The problem at this site is to cover exposed hydrophobic side chains while satisfying the charges, mostly acidic, that lie among them. The target is a CBS-domain signal-transduction protein from Thermoprotei, and the binder is a nanobody. Every structure and outcome here is a computational prediction, not a measurement.

Target: MSEEYLLKAYDIMTPEIRFIDKNSPIKEAALRMINEGIGALIVVDQEGPIGIVTKRDIIWGVLFEKRDPEKEPVEKIMSTPLIMIDSSSDIVQILDLMIRNNISHLPVREGDKVIGMISDMDLLEVFRDVIEIVNARRIKK

Starting nanobody: QLQLVESGGGLVQAGGSMRLSCAASRNYGISIMGWHRQAPGKQRELVAKIRDEKTNYADSVKGRFTISRDNTKNTVYLQMNSLKVEDTAVYYCAAIDVLSMRNYWGQGTQVTVSS

Backbone model:
């Protein structure tokens, strides 16, 4: 078998990319996550994406580091460097990157541009669909 | 092999509406379905995606476009409202087939929005 894995980051990703300015208060990030039903925001400055802030980063920053969510910027709690995956990377490369770095959200890039996002839940839903088909075939036979 | 056939494209005035359809040749083993578009001289852009009842949209179309799926016919739709000249493109249907673990594309349907 000489073929690569056929599913790519581009195929799995969602097109909804949520950005937040590095100087925005932590509270703004939290409210956006709640209001928009999302788990992560890509932190940007004048030059572009520099990091990612997640619900876990907020919990750690506010509860354990005791940062003031109304005053302190997301830059103080964001994860850096920003780990991304190329749009042409296959599903095995996506899984390896998430597992190796203990991360649940991957921005997808194409050249210099972020074009989408992949979450661990997105991957789980693909695998659930596979498992459902395997089970349906087993029962049918 | 999964086959996808788009229909419903054509010419429409700015501010108008149009509904695209994409019919799959098989009614099972299809996971994520979506719509992409490619304007002349531009790269293909993911516009909308649906899995089960979960939908995701590009910011450029959010609030104007609605993706939906009729699982009994294995057809996905793209309802496009408040169309802009910038929406002019060839629209492609795509689907992930979990039986082959491949992404399949339709032939595309032209949407032209005139001012």

Numbering runs sequentially along each chain, not by an antibody scheme. Initially, CDR3 lies against target L7, D11 and the helix carrying D129, V130 and I133, which CDR1 also touches. CDR2 meets target residues 11 to 16, E125 and R128, and the framework covers target Y10. Each trial modifies the baseline, the best design so far.

Trial 1 makes Y57→I and I96→V, and the predicted effect is positive. Binder position 57 keeps its backbone hydrogen bond to target E16, and the smaller V96 still rests on target L7 and D11. Binder A58 gains contact with target P15, while a salt bridge to target E16 and a hydrogen bond to target D11 disappear. These contacts do not readily explain the gain. Both substitutions enter the baseline.

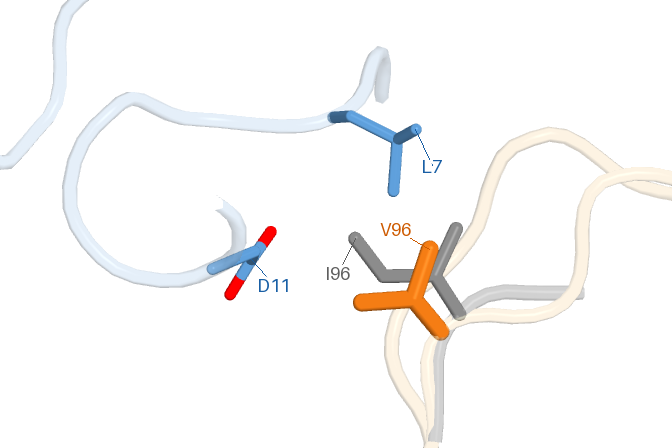
I96→V beside target L7 and D11, with the old side chain gray, the new one orange and target residues blue. Each close-up shows one of several predicted models, with close polar atoms joined by dashes; the discussion ignores those that don't recur across predictions.

Trial 2, N103→R, is expected to make no real difference. The arginine keeps the asparagine's contact with target D11 and adds a salt bridge, and binder K62 pairs with target E16 again. Such surface ion pairs may only repay the cost of shedding water. The baseline keeps N103.

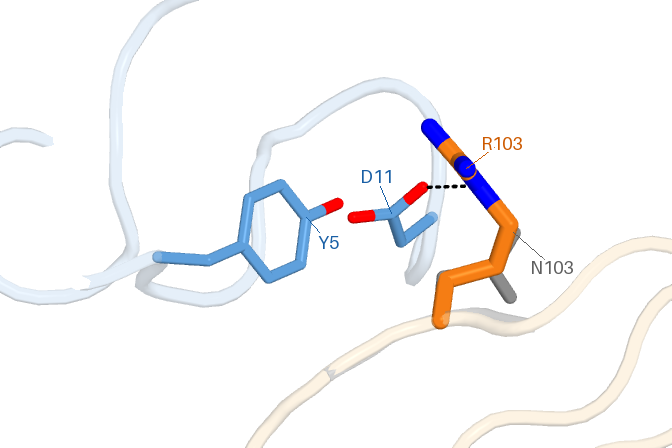
N103→R with target Y5 and D11.

Trial 3 combines I32→V with N103→M and is expected to hurt badly. In the baseline, binder I32 only grazes target D11, I12 and V126, while N103 lies against that same aspartate. The variant cannot be placed reliably on the target, leaving no new contacts to show which substitution is responsible. Neither is kept.

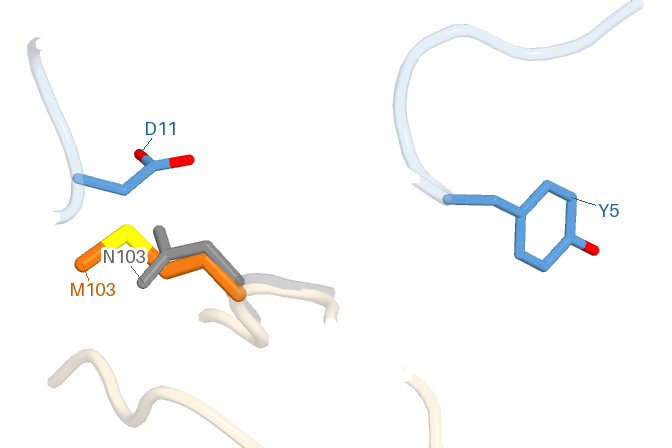
N103→M with target Y5 and D11.

Trial 4 introduces I32→W, V98→I and L99→Y, with a neutral predicted effect. Binder W32 reaches target V126, I98 adds target I133 to its contacts, and Y99 covers I133 as the leucine did. However, binder S31, K49 and V96 each lose some packing, which may offset what the larger side chains gain. The baseline stands.

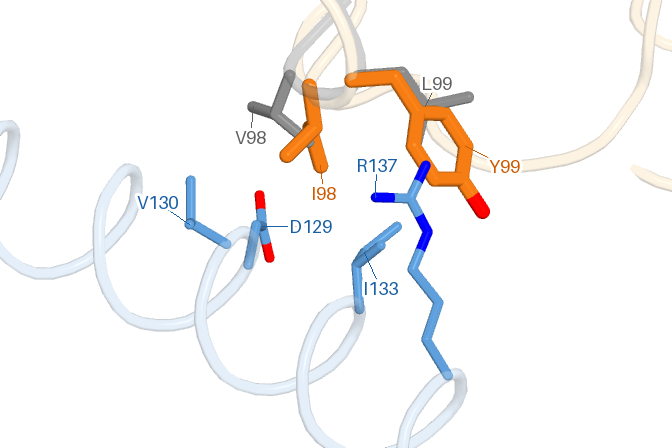
V98→I and L99→Y beside target D129, V130, I133 and R137.

In trial 5, Y28→M, R51→Y and N103→S together are expected to hurt. Binder position 51 trades its salt bridge with target E125 for packing against V126 and a hydrogen bond to D129, an aspartate that binder S31 releases. Binder M28 has no stable contact, and S103 hardly reaches target D11. Any of these losses could matter, and the set is dropped.

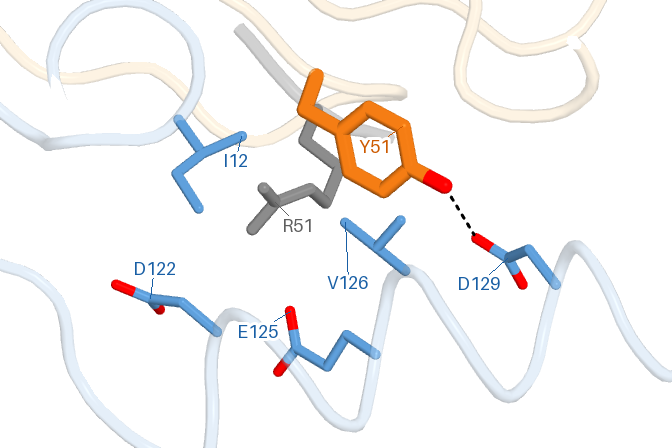
R51→Y among target I12, D122, E125, V126 and D129.

Trial 6 makes V96→R alone, and the predicted effect is strongly negative. The valine sits against target L7 and D11, whereas the arginine variant has no dependable binding mode. Despite the nearby acid, the space probably cannot accommodate a long, charged side chain. V96 stays.

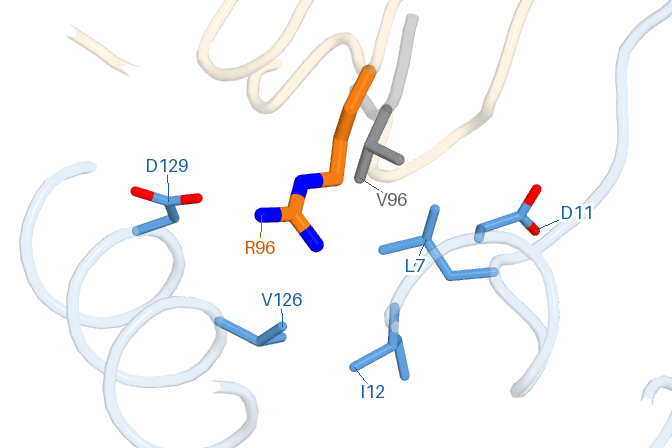
V96→R with target L7, D11, I12, V126 and D129.

For trial 7, which makes V96→L, M101→L and R102→S, the predicted effect is negative. Binder L96 touches target L7 but loses D11. Binder M101 has both packing and a backbone hydrogen bond with target L7, and L101 retains neither, while position 102 remains peripheral. A looser fit of CDR3 around that target leucine is a plausible cause. None is retained.

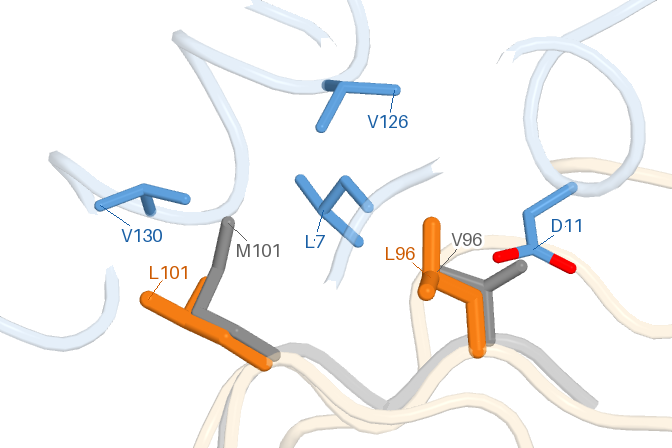
M101→L and V96→L near target L7, D11, V126 and V130.

Trial 8 brings R51→N, N56→G and L99→I, which are expected to help. Binder position 51 gives up its salt bridge to target E125, and position 56 loses its packing along target T14 to E16 and its hydrogen bond to E16. Binder I99 still covers target I133, and binder I32 now settles against target I12 and V126. Smaller CDR2 side chains may permit that closer fit, though no single substitution can be credited. All three join the baseline.

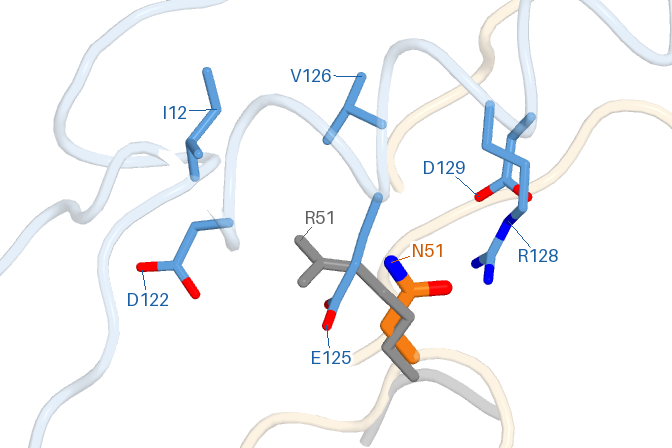
R51→N with nearby target residues including E125, V126, R128 and D129.

Trial 9 pairs S31→R with M101→F, and the predicted effect is negative by a wide margin. Binder R31 replaces a hydrogen bond to target D129 with a salt bridge, but approaches the like charge of target R128. Binder F101 keeps target L7 and also reaches I91 and V130. Meanwhile, binder I32 loses target V126, and binder K49 loses target T14 and P15. Repulsion or added bulk may shift the nanobody, and both substitutions are discarded.

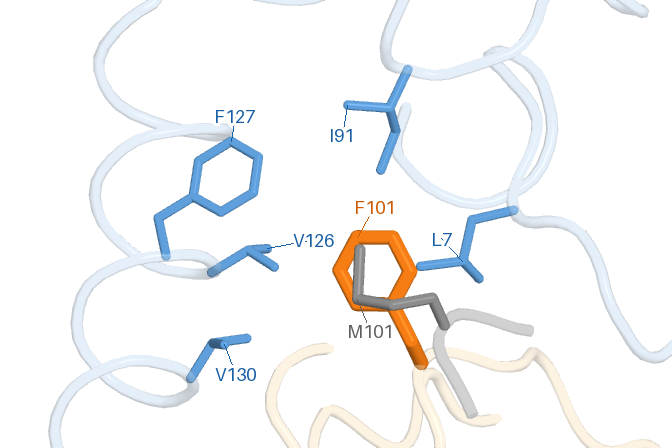
M101→F among target L7, I91, V126, F127 and V130.

Trial 10, the charge reversal D52→R, is expected to help. The aspartate pairs with target R128 but sits near the like charge of D129. The arginine instead bridges to target D129 and E132 and lies along R128, which now pairs with binder E53. This broader charge network appears to outweigh both the closeness of two arginines and the loss of packing by binder I32. R52 is carried forward.

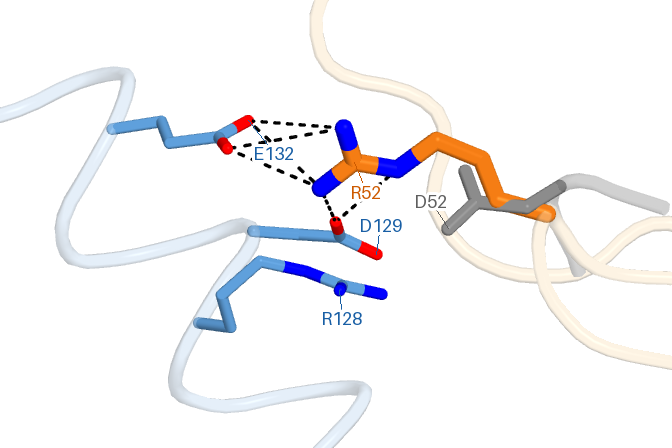
D52→R beside target R128, D129 and E132.

With I99→Q in trial 11, the predicted effect is neutral. The isoleucine rests on target I133, while the glutamine only brushes I133 and R137. Losing this hydrophobic contact seems to cost little, suggesting a tolerant edge of the interface. The baseline keeps I99.

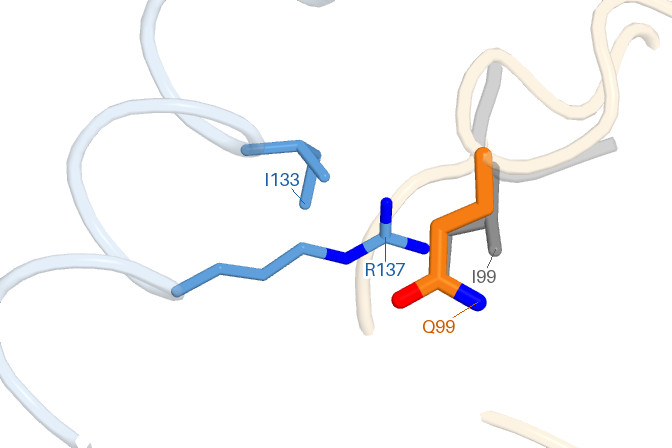
I99→Q next to target I133 and R137.

Trial 12 makes N51→L, I99→L and R102→N, a combination expected to hurt. Binder L51 exchanges a hydrogen bond to target E125 for packing against D122, E125 and V126, and binder E53 loses its salt bridge to target R128. Positions 99 and 102 keep their respective target partners, I133 and Y5. A nonpolar side chain beside two acids may disturb the charge network, although its effect is not isolated. The baseline is unchanged.

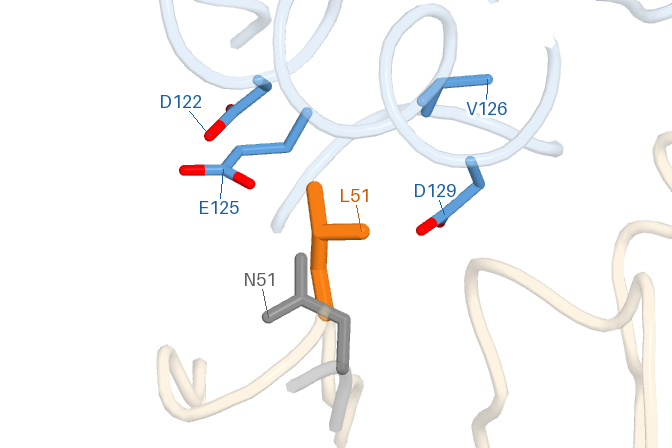
N51→L among target D122, E125, V126 and D129.

In trial 13, K49→W, R52→D and I57→N are expected to hurt severely. In the baseline, binder K49 donates hydrogen bonds to the backbone of target I12 and M13, R52 bridges two target acids, and I57 bonds through its backbone to target E16. No trustworthy complex emerges for the variant. Undoing trial 10 probably contributes, and tryptophan may crowd the target loop. All three are dropped.

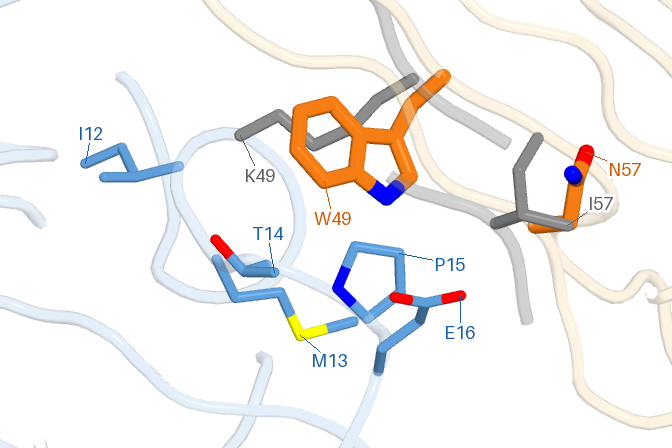
K49→W and I57→N along target residues I12 to E16.

Trial 14 applies K49→V, V98→I and S100→N, and is expected neither to help nor to hurt. Binder V49 loses the lysine's hydrogen bonds but stays against target T14 and P15. Binder I98 adds target I133, and position 100 loses a faint contact with target Y5. Those hydrogen bonds may be dispensable, or the added packing may compensate. The baseline remains.

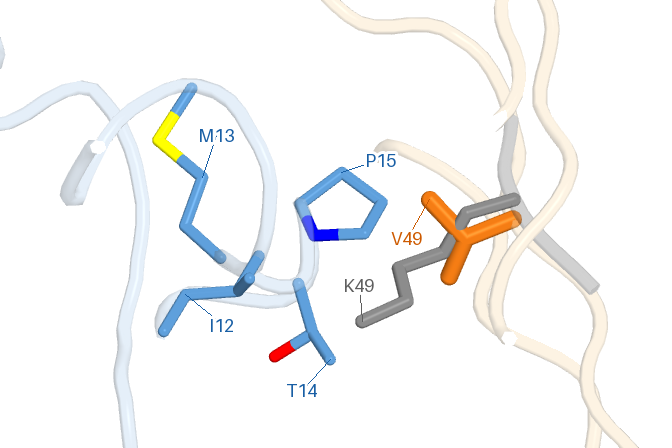
K49→V beside target I12, M13, T14 and P15.

Trial 15 tries V96→R on the current baseline, and the predicted effect is again strongly negative. Valine's packing against target L7 and D11 gives way to a complex that cannot be modelled with confidence. The same result with a different CDR2 suggests a local limit on size or charge. V96 is retained.

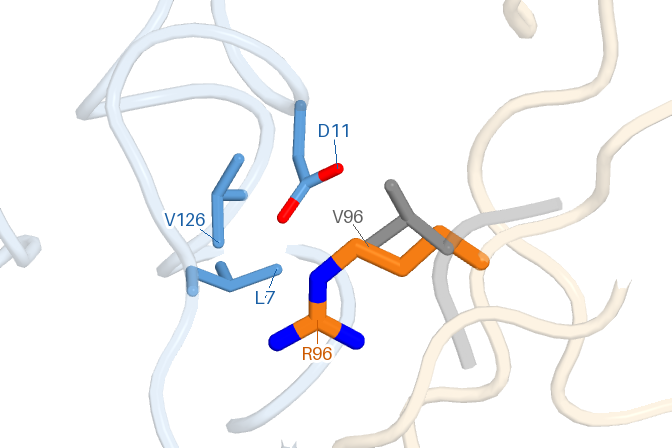
V96→R with target L7, D11 and V126.

The best design is the baseline from trial 10, carrying R51→N, D52→R, N56→G, Y57→I, I96→V and L99→I. Their combined predicted effect relative to the start is strongly positive, and the interface is modelled with confidence.

Final nanobody: QLQLVESGGGLVQAGGSMRLSCAASRNYGISIMGWHRQAPGKQRELVAKINREKTGIADSVKGRFTISRDNTKNTVYLQMNSLKVEDTAVYYCAAVDVISMRNYWGQGTQVTVSS

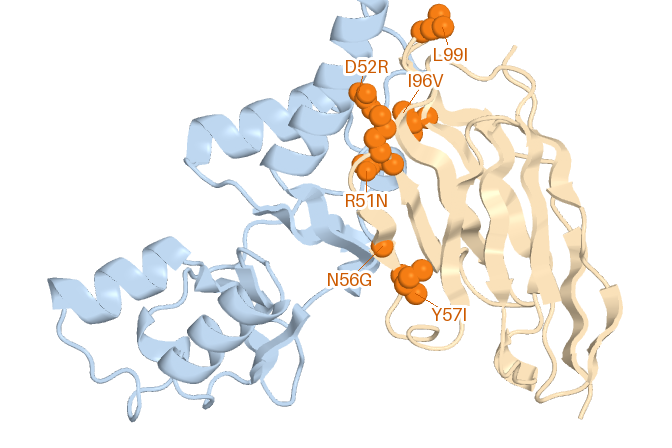
The final complex, with the target pale blue, the binder pale orange and side chains that differ from the start as orange spheres.

The predictions favor a binder that matches the target's charged helix with a polar network. The best-isolated gain is arginine at binder position 52, reaching target D129 and E132. Around it, binder E53 pairs with target R128, binder K54 pairs with target D122 and E125, and the small polar S31 and N51 supply hydrogen bonds.

Elsewhere, the favored design uses compact hydrophobic packing: binder V96 and M101 on target L7, and binder V98 on target D129 and V130. Framework H36 and W105 hold target Y10, and L46 covers target M13 and P15, though these three go untested. Binder position 49 packs against target T14 and P15 as either lysine or valine, and position 99 accepts varied chemistry.

Above all, the predictions argue against arginine at binder position 96. They also disfavor combinations that put aromatics at 49 or 101, leucine or tyrosine at 51, or arginine at 31, although individual blame there is uncertain. An extra salt bridge or a larger side chain does not by itself improve predicted binding, so each is best judged alongside the neighboring contacts it displaces.